Engineer: A phenylalanine on a loop of the target sits among residues from both antibody chains. The target is a TfoX domain-containing protein from Pseudomonadota, possibly just one domain of it, and the binder is an antibody Fv.

Target sequence: MATDTSEIAHLLELFELPVPLSARRMFGGWGVYAGGLMFAAVIDGELLLKTDEQTRERFGAAGCGPFMYRMRGREQPMSYWSVPAEALDSAEAMRPWLRLALEAAERKRAAGPRRRRSR

Starting heavy and light chains: VH: EVQLLESGPGLVKPSQTLSLTCTVSGGSIDLSLNYWSWIRQHPGKGLEWIGYIGQRRRIVYNPSLKSRVAMSVDTSKNQFSLTLSSVTAADTAVYYCARLSVIEDEPNIWGQGTLVTVSS VL: DIQMTQSPSSLSASVGDRVTIACRASQSIDDSLNWYQQKPGKAPKLLIYAASSLQSGVPSRFSGSGSGTDFTLTISSVRPEDFATYFCQQDAYAQITFGQGTKVDIK

Backbone model:
Amino acid sequence: MATDTSEIAHLLELFELPVPLSARRMFGGWGVYAGGLMFAAVIDGELLLKTDEQTRERFGAAGCGPFMYRMRGREQPMSYWSVPAEALDSAEAMRPWLRLALEAAERKRAAGPRRRRSR
Amino acid sequence: EVQLLESGPGLVKPSQTLSLTCTVSGGSIDLSLNYWSWIRQHPGKGLEWIGYIGQRRRIVYNPSLKSRVAMSVDTSKNQFSLTLSSVTAADTAVYYCARLSVIEDEPNIWGQGTLVTVSS
Amino acid sequence: DIQMTQSPSSLSASVGDRVTIACRASQSIDDSLNWYQQKPGKAPKLLIYAASSLQSGVPSRFSGSGSGTDFTLTISSVRPEDFATYFCQQDAYAQITFGQGTKVDIK
């Protein structure tokens, strides 16, 4: 199910971030960007935030269950996780999670187009 | 690095079922914002998208092929597969598997392609 | 269903020429348009994503522009390795569609 344009614009307004935000359609969902840096997505009406190794424990501790697919041969956590239910209550409740997502996205960009991977 | 490789019979008889498997190496099939896709190219012609498997194993097919196509993923084997039933000579094409993504740190990756010929 | 129409179907160019290829979507896809290069016997290679963003490792002589329904791929000064077929592709909606391709031949 696709989120329409008015719904995504409303969502971005609820973020109340001090940086310009934009959204782009992708495969029937939306990618969400801060200054050209993707940090969130909306897929089937569900908001997902970018995570990394430094932030995933916080999402897990808040009951954002790991929607990780563990595959034989390699363990690769999903890059984008759902938010806690309470974060949806207000911009103030959401803001700490948005900051974690922006930090994860910025660390990825700072690592460059080719990043080091486990052996 | 992640690599994709198509495998399956190169020759299929009319009215039979074409079956192809894409084997993923150097990484795992992650369905979070990656779209594990099949695309084909008829001789001397353009690209035709067949379908993909995406978030939560949701499958989307090209409507023109939907009645004959099925796709699946086997995460324990790190493979995803395509079947196309009731084939005719019009199904002769190079078949590609691909990981398509809109995430900047997840590049699009295509297999080398495999020619499937439908002939008596 | 979103139709992607490329023009021209083919063109001839000399090394050093400026080449432009157009792609039109049957309805708005915002900027969710990709450009691919394909050489004979090879898989397509992504050049441009999000209408105008250059994929890593792609030479800066390639550029993309447009939004909504009308898009352009430009090669500012064609080199011998650029003679290939080019495809546009939209990923705005659940169903993916490709343009029919534009073959760029050496004059």

Analyst: That phenylalanine is target F27, with numbering running sequentially along each chain rather than by an antibody scheme. The structures here are computed, so every effect on binding is a prediction, not a measurement. The starting Fv is the working design, and each swap is compared with the best design so far.

Engineer: Light A92, in CDR-L3, rests against target R25 and makes a backbone hydrogen bond with target G28. How's binding affected by light A92L?

Analyst: Very negatively, the prediction says, so alanine stays. The model finds no convincing placement for the complex. With the backbones close enough to hydrogen bond, there is probably little room for a branched leucine.

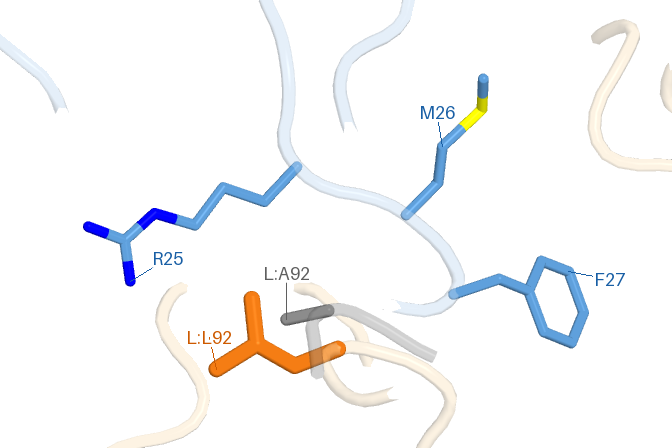
Light A92L near target R25, M26 and F27, with the old side chain gray, the new one orange and target residues blue. Dashes in these pictures mark polar contacts in a single prediction; the discussion ignores those that don't recur across predictions.

Engineer: Heavy Y52, in CDR-H2, lies against target F27. How does heavy Y52S alter the way the binder recognises the target?

Analyst: Predicted recognition worsens sharply, and the swap is dropped. No reliable binding arrangement emerges. Serine keeps a hydroxyl but lacks the ring, which suggests that F27 needs a broad aromatic surface beside it.

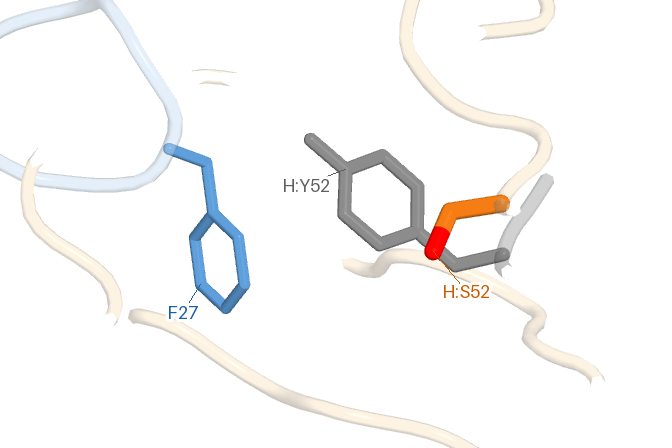
Heavy Y52S beside target F27.

Engineer: Light S56, in CDR-L2, has no consistent contact with the target. Is it true that light S56Y would leave binding unaffected?

Analyst: Yes, essentially unaffected in the prediction, so the working design stands. The tyrosine reaches target R116 and the pose moves. R116 lies in an arginine-rich tail that may be too mobile to offer much grip.

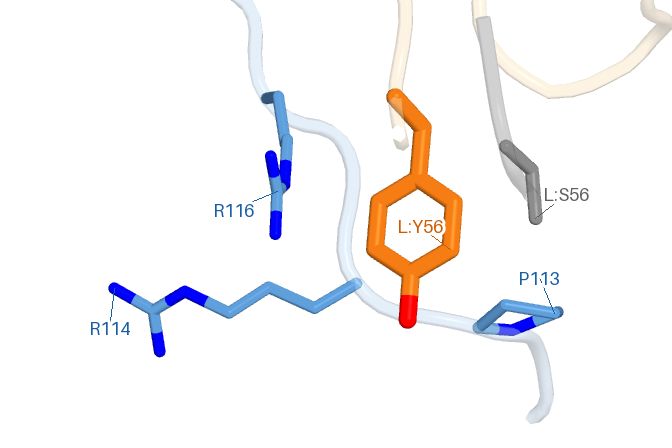
Light S56Y with target P113, R114 and R116.

Engineer: Heavy R58, in CDR-H2, leans on target D44 and forms a salt bridge with it. What does heavy R58L do to binding?

Analyst: Hardly anything, as modelled, and arginine is kept. Leucine makes no lasting target contact, so the salt bridge seems dispensable. Charge pairs exposed to water often gain little, because both partners are already well solvated.

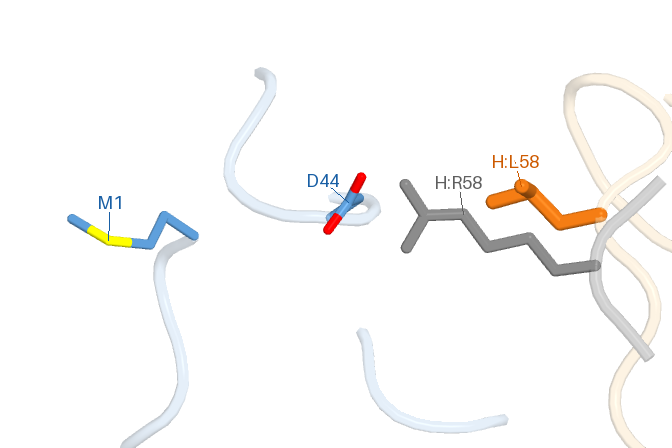
Heavy R58L with target M1 and D44.

Engineer: Take the same arginine, paired with target D44. How does heavy R58Y alter recognition?

Analyst: Recognition is predicted to become far worse, so R58 remains. The complex no longer settles into a credible pose. Losing the charge can't be the whole explanation, since leucine loses it too. The rigid ring may fit badly here, though the contacts don't establish that.

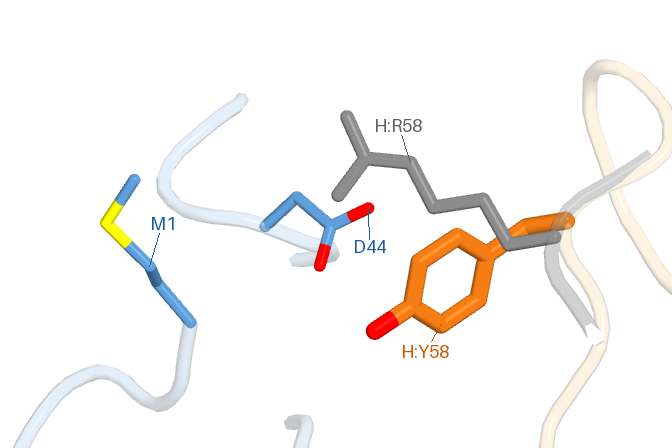
Heavy R58Y laid onto the working design's pose, with target M1 and D44.

Engineer: Light Y93, in CDR-L3, only grazes target R25, F27 and G28. Would light Y93H leave binding unaffected?

Analyst: Essentially, by the prediction, and it isn't adopted. Histidine still brushes F27 and G28, though not R25, and the pose shifts. Such glancing contact can apparently be supplied by either ring.

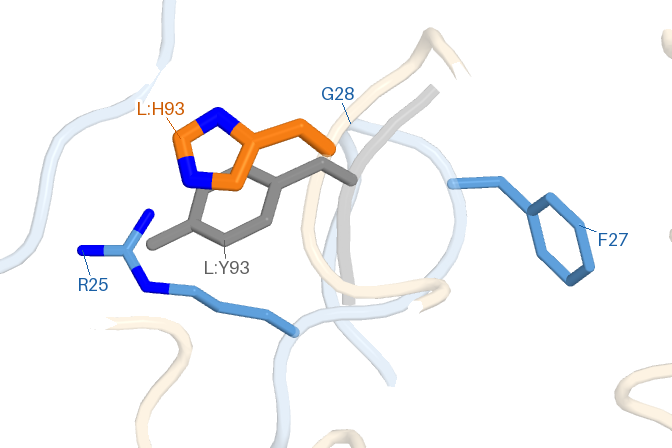
Light Y93H with target R25, F27 and G28.

Engineer: Light S32, in CDR-L1, sits against target R25 and hydrogen bonds to its backbone. How's binding affected by light S32H?

Analyst: Expected binding falls steeply, so serine stays. The model cannot dock this design with any confidence. A short hydroxyl side chain suits a close approach to the target's strand, whereas histidine probably both crowds it and loses the bond.

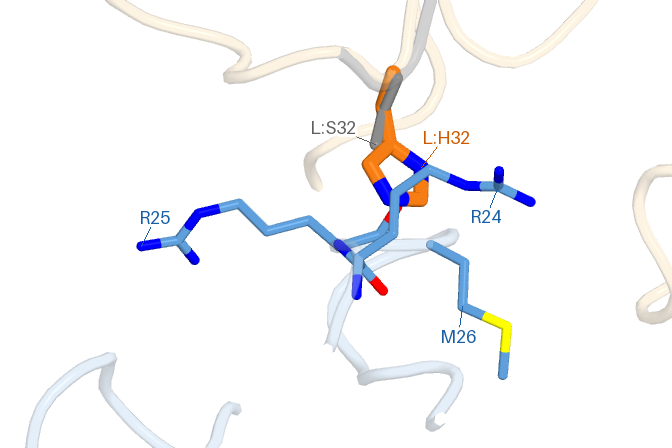
Light S32H laid onto the working design's pose, with target R24, R25 and M26.

Engineer: The heavy chain has its own S32, in CDR-H1, touching target M78. How does heavy S32A alter recognition?

Analyst: Predicted recognition is about the same, and the working design is unchanged. Alanine still touches M78, with some movement of the pose. That contact seems not to need the hydroxyl, which fits methionine's nonpolar character.

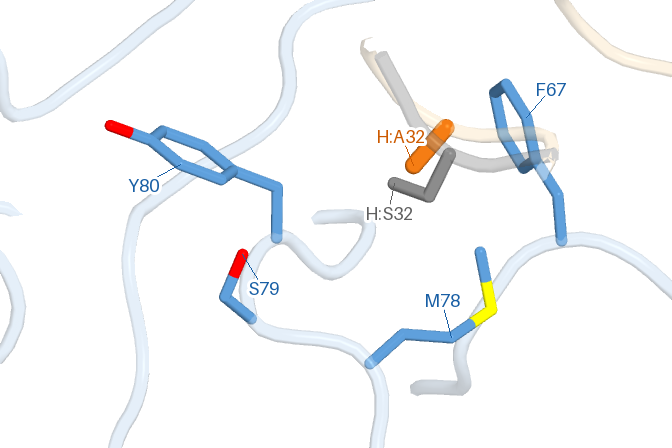
Heavy S32A with target F67, M78, S79 and Y80.

Engineer: Light A94, in CDR-L3, makes only faint contact with target F27 and G28. Is it true that light A94R would leave binding unaffected?

Analyst: No, computed binding would drop a long way, and the swap is discarded. There is no trustworthy pose to inspect. Arginine may crowd the target loop or be repelled by the nearby target R25. Either way, faint contact doesn't guarantee that a position is free to change.

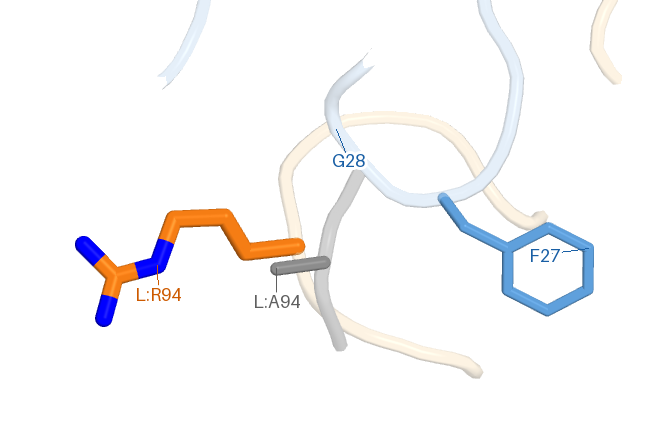
Light A94R laid onto the working design's pose, with target F27 and G28.

Engineer: Light D31, in CDR-L1, lies alongside target R24. How's binding affected by light D31Q?

Analyst: It isn't, really, in the prediction, so aspartate is retained. Glutamine has no persistent contact with the target. Neither the contact with R24 nor the negative charge near it appears to contribute much.

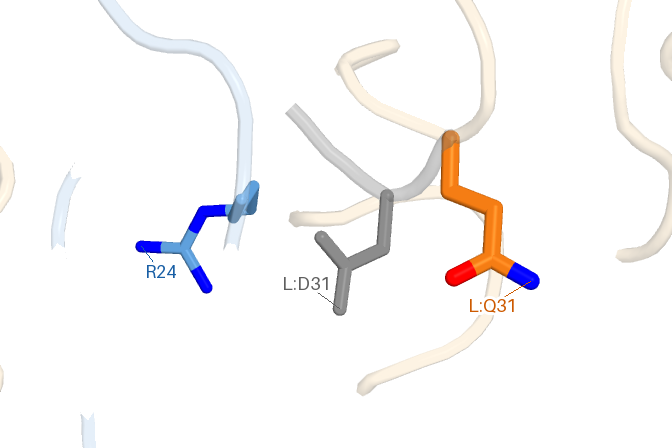
Light D31Q beside target R24.

Engineer: Heavy G26, in CDR-H1, makes no regular target contact. How does heavy G26S alter recognition?

Analyst: Modelled recognition is essentially unchanged, and glycine stays. Serine doesn't engage the target either. The loop seems to tolerate a small side chain here without gaining from it.

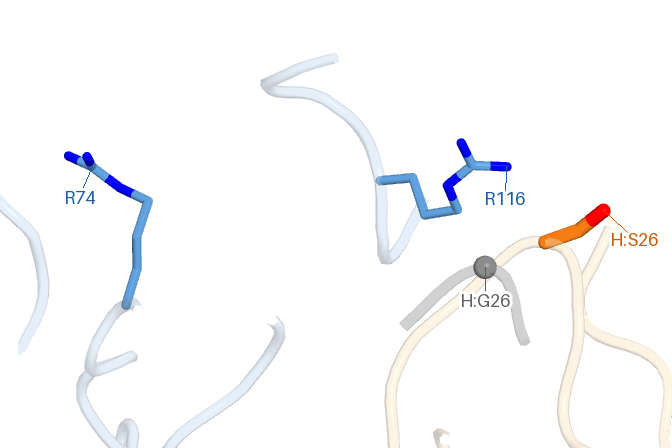
Heavy G26S with target R74 and R116.

Engineer: Heavy Y35, in CDR-H1, presses against target F27. Would heavy Y35G leave binding unaffected?

Analyst: No, predicted binding would fall greatly, so tyrosine is kept. The model loses any dependable placement. As with heavy Y52, removing a ring probably takes away a wall of the pocket around F27. Glycine could also loosen the binder's own structure.

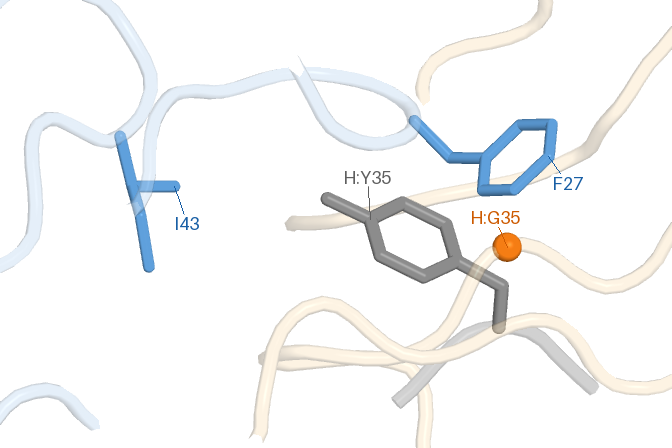
Heavy Y35G with target F27 and I43.

Engineer: Back to light A92, with its contact to target R25 and backbone bond to target G28. How's binding affected by light A92E?

Analyst: Strongly for the worse, as computed, and alanine stays again. No well-defined complex is predicted, although glutamate could in principle pair with R25. A greasy replacement and a charged one both fare badly, which points to size as the likely limit.

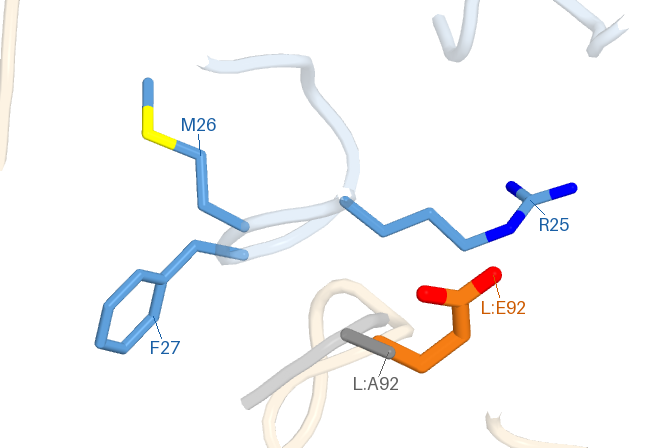
Light A92E laid onto the working design's pose, with target R25, M26 and F27.

Engineer: Heavy Q55, in CDR-H2, touches target I43. How does heavy Q55Y alter recognition?

Analyst: Predicted recognition improves, and this becomes the working design. Tyrosine keeps I43, extends over target E46 and L48, and hydrogen bonds to E46. Elsewhere, heavy D30 gains contact with target M78. Tyrosine probably suits this mixed patch because its ring covers the nonpolar strand residues while its hydroxyl can meet the acid.

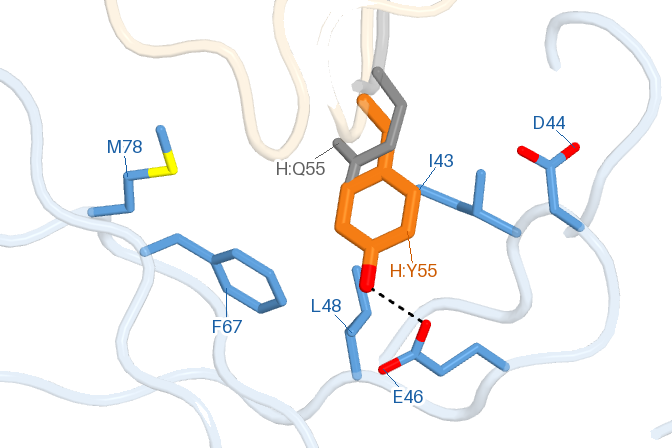
Heavy Q55Y with target I43, D44, E46, L48, F67 and M78.

Engineer: Heavy V102, in CDR-H3, nestles against target M26, F27 and M38. Is it true that adding heavy V102M would leave binding unaffected?

Analyst: No, binding is predicted to rise, so it joins heavy Q55Y in the working design. Methionine keeps M26 and F27, gives up M38, and reaches target W30 and I43. Its longer, flexible side chain likely fills this hydrophobic hollow better than short, branched valine does.

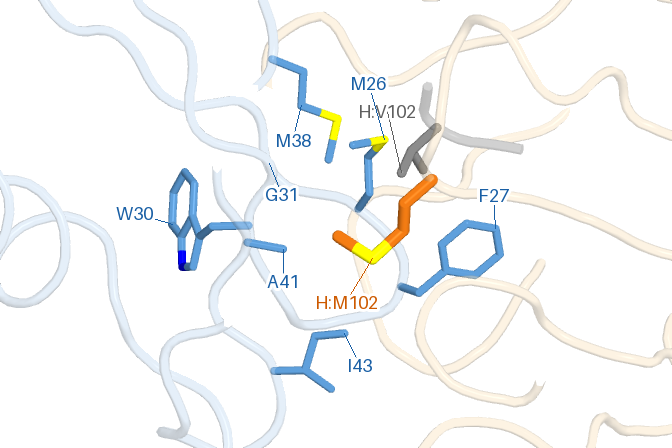
Heavy V102M with target M26, F27, W30, G31, M38, A41 and I43.

Engineer: Heavy S32 still touches target M78. How's binding affected by heavy S32D?

Analyst: Scarcely at all in the prediction, so the swap isn't carried forward. Aspartate keeps M78 and hydrogen bonds to both the backbone and side chain of target S79. Meanwhile, heavy L33 loses target A41, and heavy Y55 loses its contact and hydrogen bond with target E46. The gains and losses plausibly cancel.

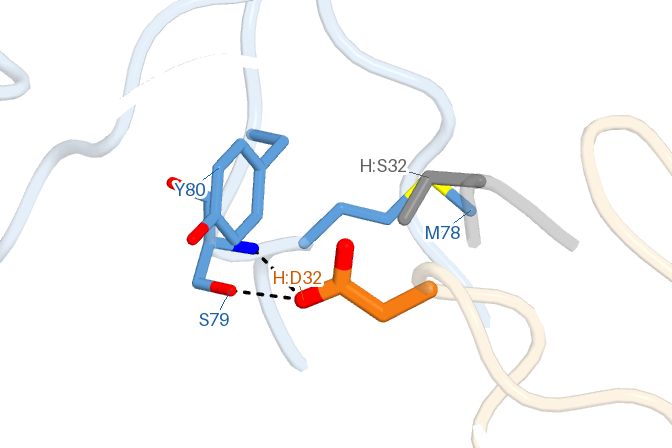
Heavy S32D with target M78, S79 and Y80.

Engineer: Light D30, in CDR-L1, forms a salt bridge with target R25. How does light D30E alter recognition?

Analyst: Expected recognition is about the same, and aspartate remains. Glutamate preserves the salt bridge and also lies against R25. The flexible arginine can presumably accommodate either length of acid.

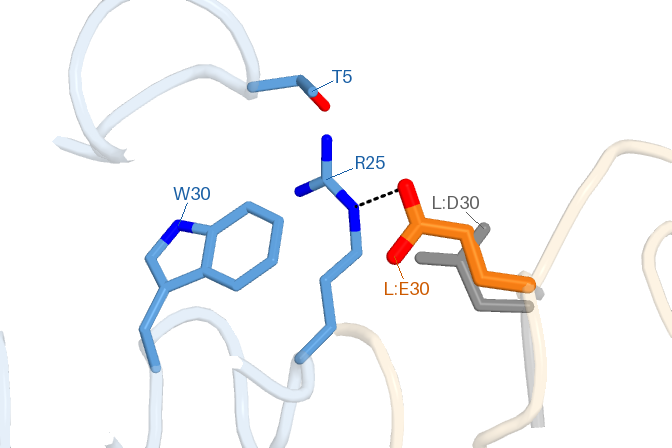
Light D30E with target T5, R25 and W30.

Engineer: Which design comes out best overall?

Analyst: The one carrying heavy Q55Y and heavy V102M. It is predicted to bind far better than the starting Fv, although confidence in its modelled interface is only moderate.

Final heavy and light chains: VH: EVQLLESGPGLVKPSQTLSLTCTVSGGSIDLSLNYWSWIRQHPGKGLEWIGYIGYRRRIVYNPSLKSRVAMSVDTSKNQFSLTLSSVTAADTAVYYCARLSMIEDEPNIWGQGTLVTVSS VL: DIQMTQSPSSLSASVGDRVTIACRASQSIDDSLNWYQQKPGKAPKLLIYAASSLQSGVPSRFSGSGSGTDFTLTISSVRPEDFATYFCQQDAYAQITFGQGTKVDIK

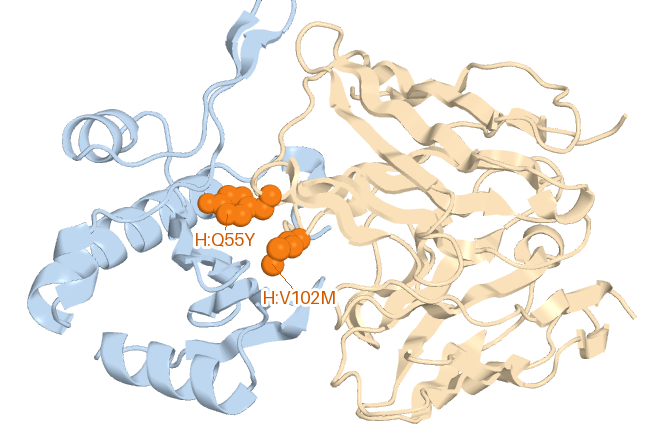
The whole final complex, with the target pale blue, the binder pale orange and the side chains that differ from the start as orange spheres.

Engineer: So what does this target want from a binder?

Analyst: The predictions favor an enclosure for target F27, with aromatic rings at heavy 35 and 52 and further contact from heavy L100 and light D91 and I96. Next to it, they favor a long, flexible hydrophobic side chain at heavy 102, reaching target W30 and I43, and a tyrosine at heavy 55, spanning target I43, E46 and L48.

Where the light chain approaches target R25 through G28, they favor small residues: serine at light 32 and alanine at light 92 and 94. Light S32, D91 and A92 all hydrogen bond to the target's backbone there, which probably leaves little spare room.

The outer contacts look more forgiving. Heavy R58 can give up its salt bridge, light D31 its charge, and light 30 takes either acid. New contacts from light 56 or heavy 32 bring no predicted gain. The changes to avoid are stripping the rings beside target F27, adding bulk at the small light-chain positions, and placing tyrosine at heavy 58.